Biochemist: Two sequences to begin with. The target is holo-[acyl-carrier-protein] synthase from bacteria: MIVNVGLDMIEVARIRHALEDRAIGRRFRARVYTKKEIEYCEGKQQGKYESYAGRFAVKEAVMKALGRGWGSKVSWQEIEALPSPGGKPEIYLHNKTSAFARQLGIKHWSLSITHTESYAMAYVIALGD
The starting binder is a 78-residue minibinder: MSRRSRSRQRVRREGNTYYVTLTRTDSDGRTLIIDETITQLGPLDFSISLEVREGDRILASISHRSTDGEEHVLEFVN

In silico complex, binder last:
Amino acid sequence: MIVNVGLDMIEVARIRHALEDRAIGRRFRARVYTKKEIEYCEGKQQGKYESYAGRFAVKEAVMKALGRGWGSKVSWQEIEALPSPGGKPEIYLHNKTSAFARQLGIKHWSLSITHTESYAMAYVIALGD
Amino acid sequence: MSRRSRSRQRVRREGNTYYVTLTRTDSDGRTLIIDETITQLGPLDFSISLEVREGDRILASISHRSTDGEEHVLEFVN
């Protein structure tokens, strides 16, 4: 059963500019992305910034599906999007964000990441039962 | 990032189908609308269609099944 859904779209250039900013880029990367996500994105031969933007859109879409703003209940790094062994992107929730999702009856997530050169989009489906 | 009431999701359910609309205003002031339809075909099986538009102009569309599982590349048309 669908508990809720989330959708987000982000400009790739906005993510690239944030990551490359001399004043905030290191902090932005470290606050938003997990070490594993950074390793995955930095390891790509092409589409590094699209991959970062896609993960950003996933985190936003999940936050929308949880019905909360960023803060004490939902955190950027507690929402992780990584390829499964088969290469399909999957969502992993951690700590308080995971506990909150369980309180809502969420047991599974369906995810798709779609992008162009200019935009990354993500939808998520939060599933119970 | 600045607070944006303009990045707003609206969700409507009718039976086994969810209609999701996201309105997004980019840094140039352009308003893009993303319309998504999700139909549940089984416990973990969904038919998804998604359309990106500016006003009445369709910029991109895609339809797929959630069991496909891969990242998808949209090609913008027009």
Where on the target does it sit?

Structural biologist: Mostly on β-strands. The target's first strand, Met1 to Glu11, lies at the center, flanked by its segments Trp109 to Thr116 and Tyr119 to Leu127. Arg14, Arg55 and Lys64 add positive charge from helices. Every structure we discuss, and every gain, loss or tie, is a computed estimate, not a measurement.

Biochemist: Does Q40E/F76W make this a weaker binder of the target?

Structural biologist: Yes, it is predicted to be weaker. In the starting design, Gln40 on strand 3 packs against the target's Ile2, and Phe76 in the C-terminal loop packs against its Thr116. The model doesn't settle on a placement for either new side chain. A plausible cost is the negative charge that Glu40 brings beside nonpolar Ile2. The starting design remains the current lead.

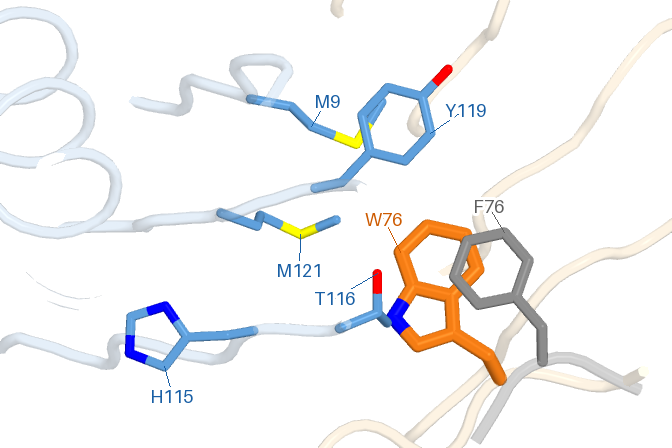
Close-up of F76W, with the old side chain in gray, the new one in orange and the target's Met9, His115, Thr116, Tyr119 and Met121 in blue. Only one of the repeated predictions is pictured each time, with dashes for its possible hydrogen bonds; some don't hold up in repeat predictions, and the text doesn't count them.

Biochemist: Would S7K/S66E help or hurt the interaction?

Structural biologist: Hurt, according to the prediction. Ser7, on strand 1, only grazes the target's Asp8 and Lys64, while Ser66, on strand 5, lightly touches its Ser110. Neither replacement gets a reliable position. Lys7 may bring a second positive charge close to the target's Lys64, which would be unfavorable. The lead is unchanged.

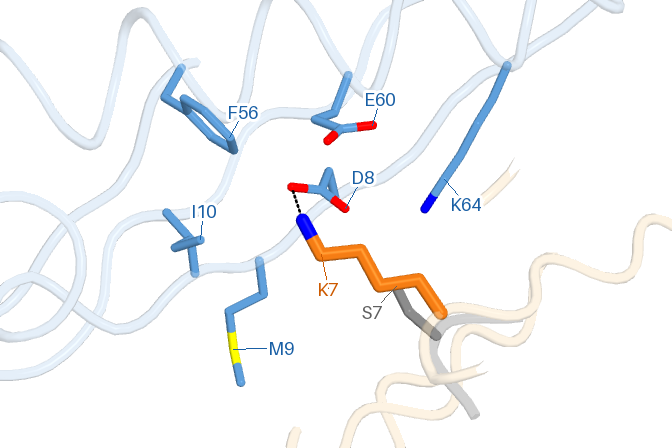
Close-up of S7K beside the target's Asp8, Met9, Ile10, Phe56, Glu60 and Lys64.

Biochemist: Evaluate the effect of Q9E/L22E on predicted affinity.

Structural biologist: Predicted affinity drops sharply. On strand 1, the Gln9 side chain hydrogen-bonds to the target's backbone at Val5 and Leu7 and packs on Gly6 and Lys64. On strand 2, Leu22 packs on Leu7 and Asp8. The new contacts can't be read with confidence, but Glu22 would put a negative charge where leucine met a leucine and an aspartate, a likely mismatch. Neither mutation is kept.

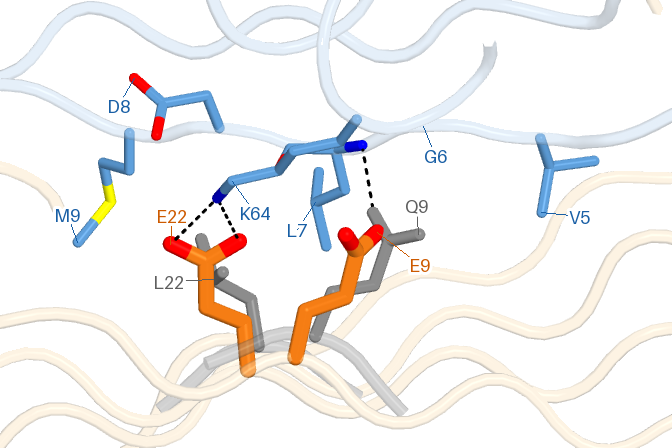
Close-up of Q9E and L22E with the target's Val5, Gly6, Leu7, Asp8, Met9 and Lys64.

Biochemist: Does S27N/S66N gain or lose predicted affinity compared with the current lead?

Structural biologist: Neither; it is predicted to bind about equally well. Ser27, in the loop after strand 2, has no steady contact, and Asn27 merely brushes the target's Arg14. Asn66 does more than Ser66 did, hydrogen-bonding to the target's Ser110 and Tyr123. Polar contacts like these may repay little if they replace contacts with water. With no predicted gain, the lead stays.

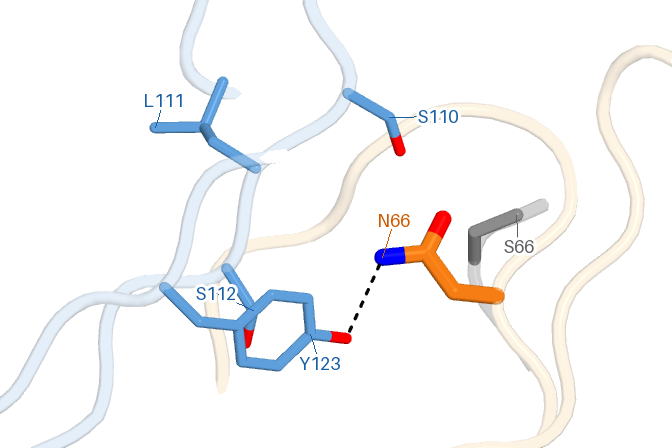
Close-up of S66N with the target's Ser110, Leu111, Ser112 and Tyr123.

Biochemist: Is L22F/E70A a weaker binder?

Structural biologist: Yes, weaker, by prediction. Phe22 keeps leucine's packing on the target's Leu7 and Asp8 and adds Met9. On strand 6, Ala70 gives up Glu70's faint touch on Ser112. Elsewhere, the binder's Tyr18 stops packing on the target's Val5, while Leu50 picks up Tyr123. That mixed tally doesn't explain the loss. Leu22 and Glu70 stay.

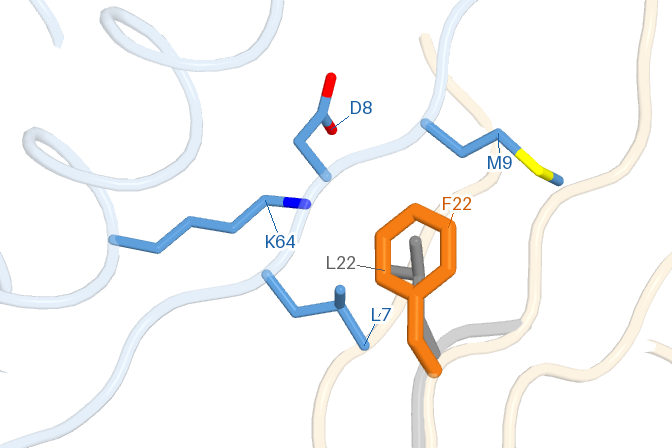
Close-up of L22F with the target's Leu7, Asp8, Met9 and Lys64.

Biochemist: And H72A/F76K: help or hurt?

Structural biologist: It is expected to hurt. His72, on strand 6, lightly touches the target's Ser112, Ile113 and Thr114; Ala72 reaches only Ser112. Phe76 packs on Thr116, whereas Lys76 holds no steady contact. Trading a broad aromatic ring for a flexible charged chain probably costs packing here. The lead is still the starting design.

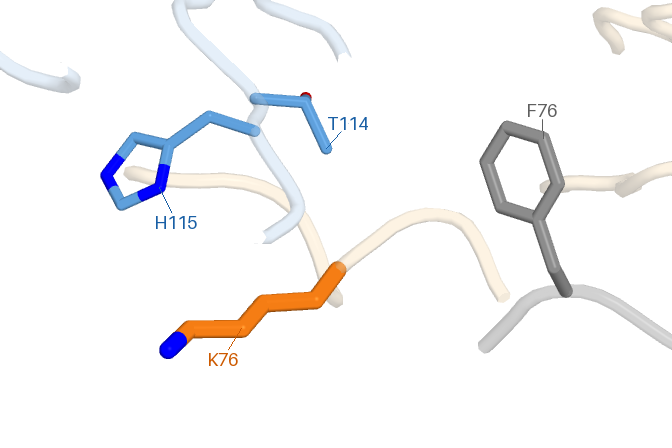
Close-up of F76K near the target's Thr114 and His115, with the old binder laid onto the new pose.

Biochemist: Evaluate Y18L/L44M for its effect on predicted affinity.

Structural biologist: No discernible effect is predicted. Tyr18, on strand 2, hydrogen-bonds through its side chain to the target's Ile2 backbone and packs on Ile2 and Val5. Leu18 keeps the packing but can't make that hydrogen bond. In the loop before strand 4, Met44 packs on the target's His108 and Leu127, where Leu44 barely reached Leu127. The binder's Arg13 also gains a hydrogen bond to the Ile2 backbone, so gains may offset the loss. The lead doesn't change.

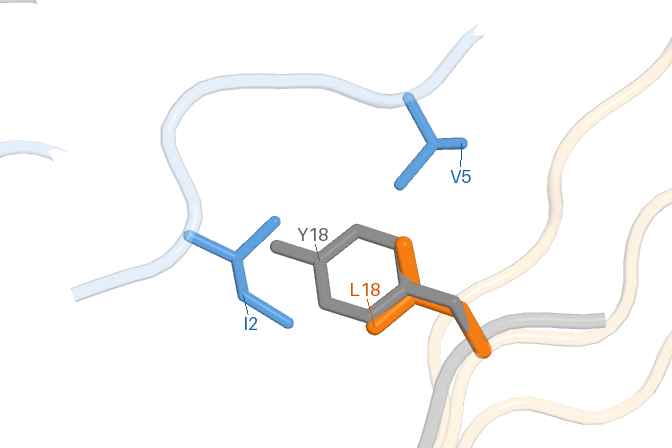
Close-up of Y18L with the target's Ile2 and Val5.

Biochemist: How does I38V/Q40T compare with the current lead in predicted affinity?

Structural biologist: It loses a large amount of predicted affinity. Both residues are on strand 3, Ile38 packing on the target's Val5 and Ile125, and Gln40 on its Ile2. Their replacements have no dependable modelled position. Both are smaller, so they may fill the nonpolar surface less well, though that alone hardly accounts for so big a drop. Ile38 and Gln40 remain.

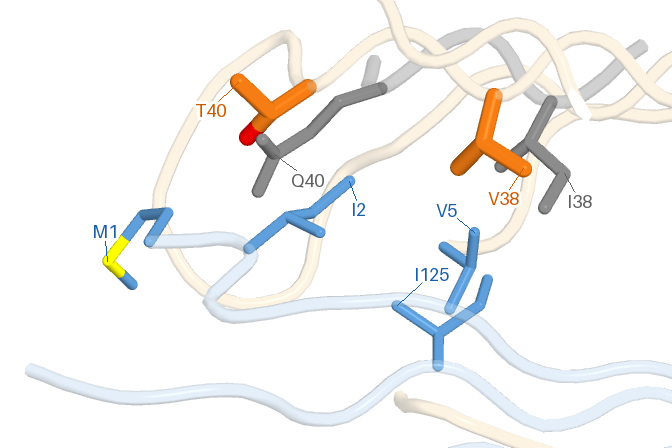
Close-up of I38V and Q40T with the target's Met1, Ile2, Val5 and Ile125.

Biochemist: Does G69S/E70T make a weaker binder?

Structural biologist: No, a stronger one, by prediction. Gly69 sits in the loop before strand 6, lightly touching the target's Lys88 and Pro89; Ser69 shifts to Trp109, Ser110 and Leu111. Thr70 exchanges Glu70's slight touch on Ser112 for Pro89 and Leu111. The binder's Leu50 now packs on Tyr123 as well. These contacts are too light to explain the gain firmly. Both mutations carry forward in a new lead.

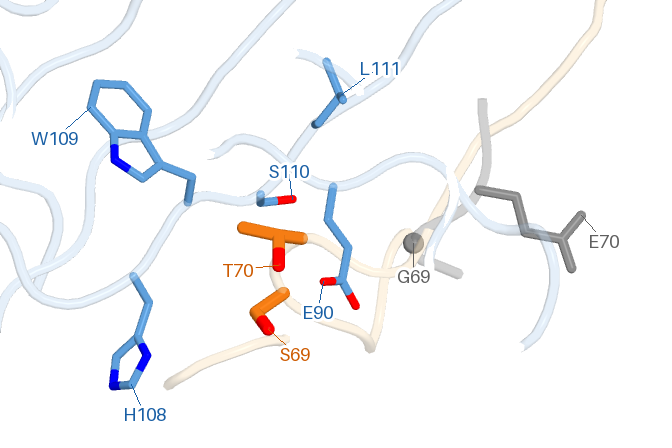
Close-up of G69S and E70T with the target's Glu90, His108, Trp109, Ser110 and Leu111, the old binder laid onto the new pose.

Biochemist: On that new lead, would R30E/I34M help or hurt?

Structural biologist: Hurt, the model suggests. Both positions are on strand 3. Arg30 hydrogen-bonds to the target's Tyr119, and Glu30 has no steady contact. Met34 retains isoleucine's packing on Leu7 and Met9 and adds Asp8 and Met121. Yet Leu50 loses Tyr123 and Val52 loses Met121, so the lost packing and hydrogen bond may outweigh what methionine adds. The lead keeps Arg30 and Ile34.

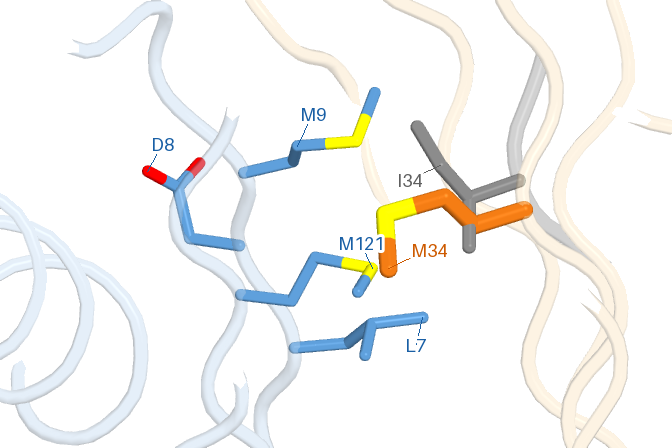
Close-up of I34M with the target's Leu7, Asp8, Met9 and Met121.

Biochemist: Evaluate the effect of E36K/D68S on predicted affinity.

Structural biologist: It falls steeply in the prediction. Glu36, on strand 3, packs on the target's Tyr123, and Asp68, in the loop after strand 5, grazes Lys88 and Ser110. Neither new residue can be placed reliably. Lys36 still sets a charge against an aromatic ring, now of opposite sign, but the old contacts don't show why the drop is so large. The lead stands.

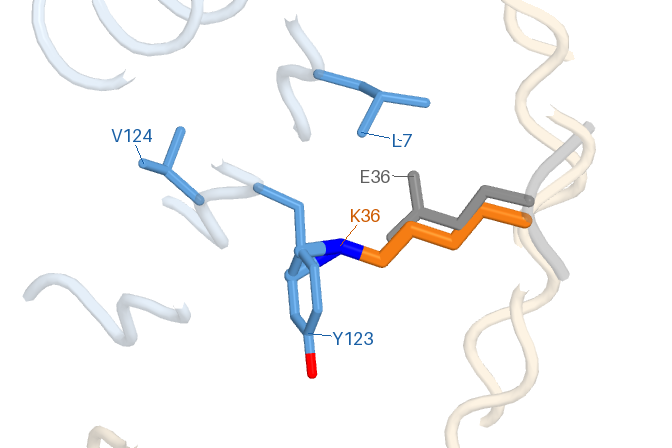
Close-up of E36K with the target's Leu7, Tyr123 and Val124.

Biochemist: Does Q40I/I48W gain or lose predicted affinity?

Structural biologist: It loses heavily, as computed. Gln40 packs on the target's Ile2, and Ile48, on strand 4, packs on its Tyr123. The model gives no trustworthy contacts for Ile40 or Trp48. Tryptophan is much bulkier than isoleucine and may simply not fit against this sheet. Neither change is adopted.

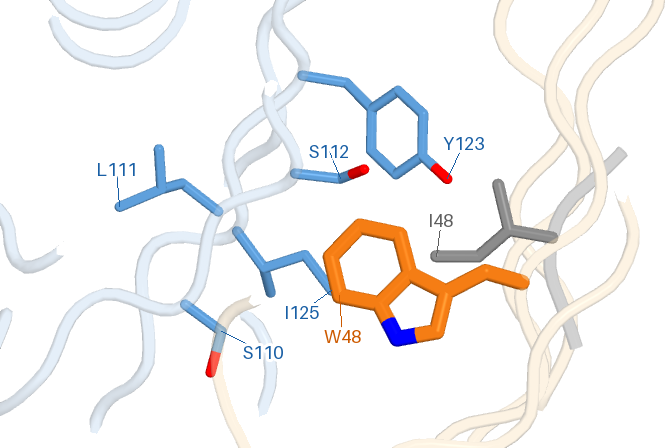
Close-up of I48W with the target's Ser110, Leu111, Ser112, Tyr123 and Ile125.

Biochemist: Is R24F/E36V a weaker binder than the current lead?

Structural biologist: No, it is predicted to be much stronger. Arg24, on strand 2, hydrogen-bonds to the target's Met9 backbone and packs on Met9, but lies near the like-charged Arg14. Phe24 packs on Met9, Ile10, Glu11 and Tyr119. Val36 keeps Glu36's packing on Tyr123 and adds Leu7. Ser7 and Gln9 each lose a hydrogen bond, while Gln40, Thr70 and Glu71 each gain one. Replacing two charges with nonpolar side chains probably suits this surface, though the pair can't be separated. Both mutations enter the lead.

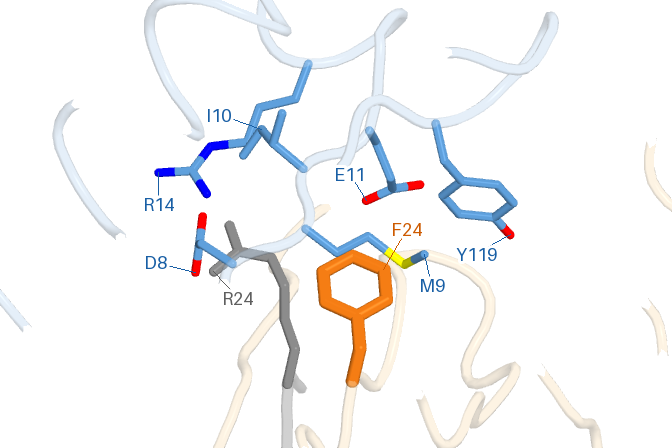
Close-up of R24F with the target's Asp8, Met9, Ile10, Glu11, Arg14 and Tyr119.

Biochemist: With those in place, would R30L/I48L help or hurt?

Structural biologist: Hurt, by prediction. Arg30 now only brushes the target's Tyr119, and Leu30 doesn't hold even that. Leu48 still packs on Tyr123, as Ile48 did. Farther off, the binder's Glu71 loses both its hydrogen bond to His115 and its packing there, which may contribute to the loss. Small gains by Leu50, Ser69 and Val73 don't make up for it. The lead is unchanged.

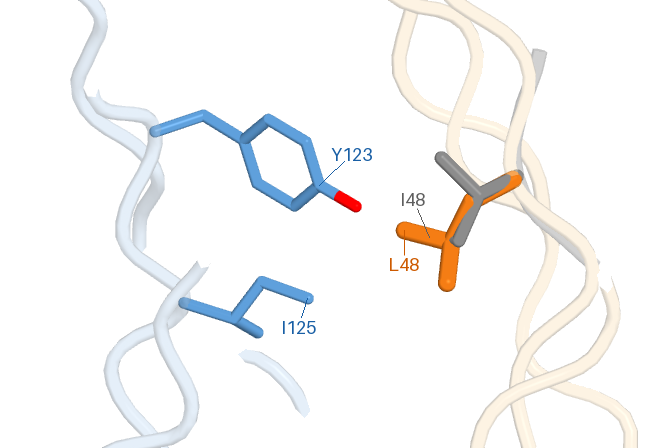
Close-up of I48L with the target's Tyr123 and Ile125.

Biochemist: Evaluate S27R/S66L for predicted affinity.

Structural biologist: Predicted affinity increases. Ser27 hydrogen-bonds to the target's Glu11 through both backbone and side chain. Arg27 keeps the backbone bond, and its longer side chain packs on Glu11. Ser66 has no steady contact in this lead, whereas Leu66 packs on Tyr123. Greater nonpolar coverage of that ring is a reasonable explanation, but the two mutations arrive together. Both join the lead.

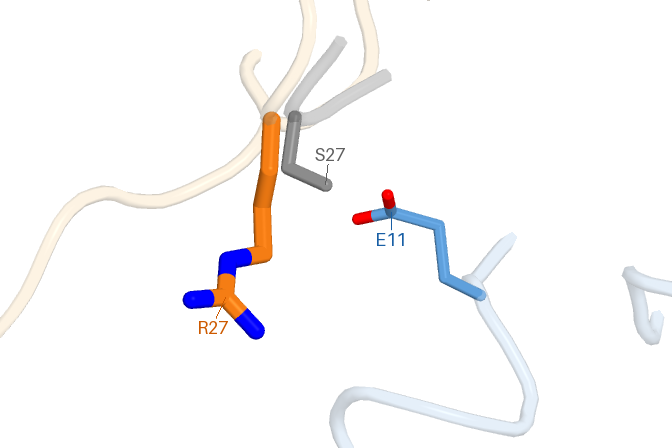
Close-up of S27R with the target's Glu11.

Biochemist: Does Y18R/D68S gain or lose predicted affinity against this lead?

Structural biologist: Neither; predicted affinity is conserved. Arg18 reproduces tyrosine's side-chain hydrogen bond to the target's Ile2 backbone and its packing on Ile2 and Val5. Asp68 forms a salt bridge with Lys88, and Ser68 barely touches that lysine. An exposed salt bridge may add little, since water competes for both charges. The lead retains Tyr18 and Asp68.

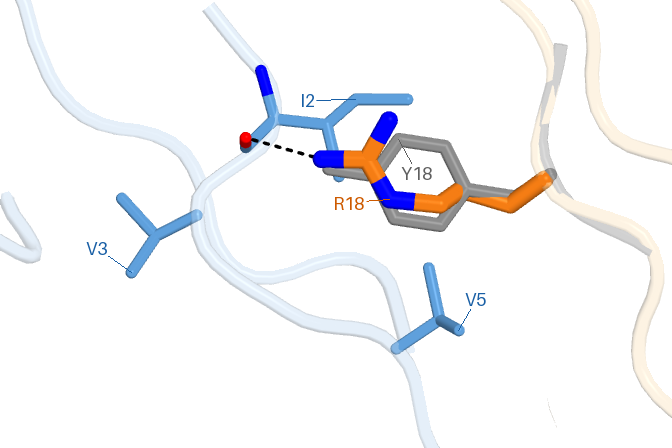
Close-up of Y18R with the target's Ile2, Val3 and Val5.

Biochemist: Does R27M/V73I make a weaker binder?

Structural biologist: No, predicted binding is essentially unchanged. Met27 keeps the backbone hydrogen bond to the target's Glu11 and packs on Glu11 and Arg14. On strand 6, Ile73 grazes His115 just as Val73 did. It seems that a long side chain at 27 can serve with or without a charge. The lead stays as it is.

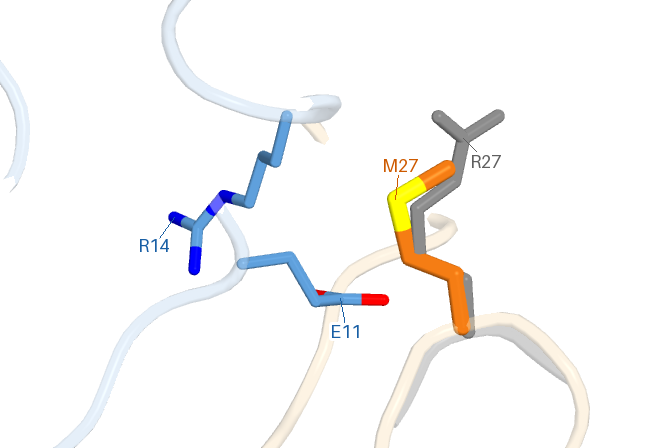
Close-up of R27M with the target's Glu11 and Arg14.

Biochemist: Would Y18I/D26Y help or hurt?

Structural biologist: Hurt, and badly, in the prediction. Ile18 packs on the target's Ile2 and Val5 but loses tyrosine's hydrogen bond. Asp26, at the end of strand 2, sits near like-charged Glu11 yet hydrogen-bonds to Tyr119; Tyr26 keeps that bond and packs on both. However, Phe24 loses Ile10 and Tyr119, and Arg27 loses its backbone bond to Glu11. The bulky Tyr26 may be crowding its neighbors. Neither mutation is accepted.

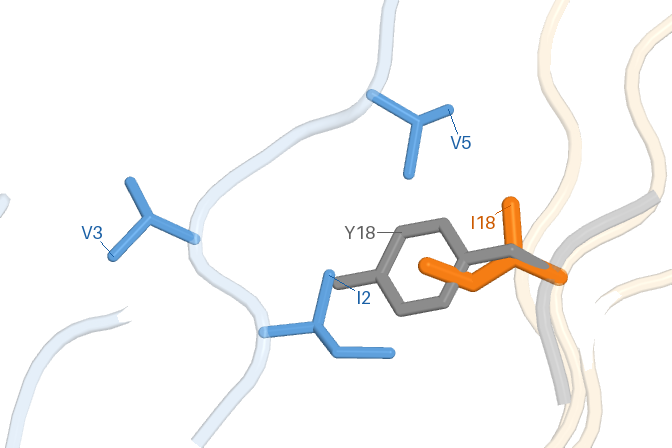
Close-up of Y18I with the target's Ile2, Val3 and Val5.

Biochemist: So which design stands as the overall best?

Structural biologist: The one carrying G69S/E70T, R24F/E36V and S27R/S66L, predicted to bind far better than the start. Its sequence is: MSRRSRSRQRVRREGNTYYVTLTFTDRDGRTLIIDVTITQLGPLDFSISLEVREGDRILASISHRLTDSTEHVLEFVN
Its modelled interface is confident. Phe24, Val36 and Leu66 pack on the target as described, Thr70 and His72 pair backbone to backbone with its Leu111 to His115 stretch, and Glu71 forms a salt bridge with Arg55.

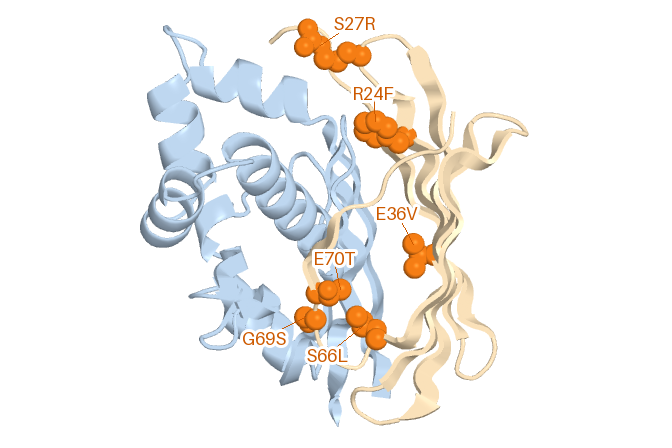
The whole final complex, with the target in pale blue, the binder in pale orange and the side chains that differ from the start as orange spheres.

Biochemist: What does this target want from a binder, then?

Structural biologist: The predictions favor a well-fitted nonpolar face on the central strands. Leu22, Ile34, Val36 and Ile38 cover the target's Leu7, Met9, Val5 and Ile125, while Ile48 and Leu66 cover Tyr123. An aromatic residue at 24 suits Met9, Ile10 and Tyr119. Fit seems to matter as well as greasiness: designs with phenylalanine at 22, methionine at 34, valine at 38, or leucine or tryptophan at 48 all fare worse.

Biochemist: And the polar positions?

Structural biologist: Gln9 and Gln40 are worth keeping beside the first strand; glutamate at 9, and glutamate, threonine or isoleucine at 40, appear only in weaker designs. So do both replacements of Arg30, and both of Phe76, at the edge near Thr116. Position 18 is more forgiving, as leucine and arginine versions hold level, and 27 accepts arginine or methionine. Asp68 looks dispensable in the later lead, though its first replacement came in a much weaker pair.

Biochemist: What should be avoided?

Structural biologist: Probably acids facing Leu7 and Asp8, a lysine near Lys64, and a charge against Tyr123 where a nonpolar side chain can sit. Tyrosine at 26 is suspect too. Because the mutations always came in pairs, these are leanings about single positions, not proof.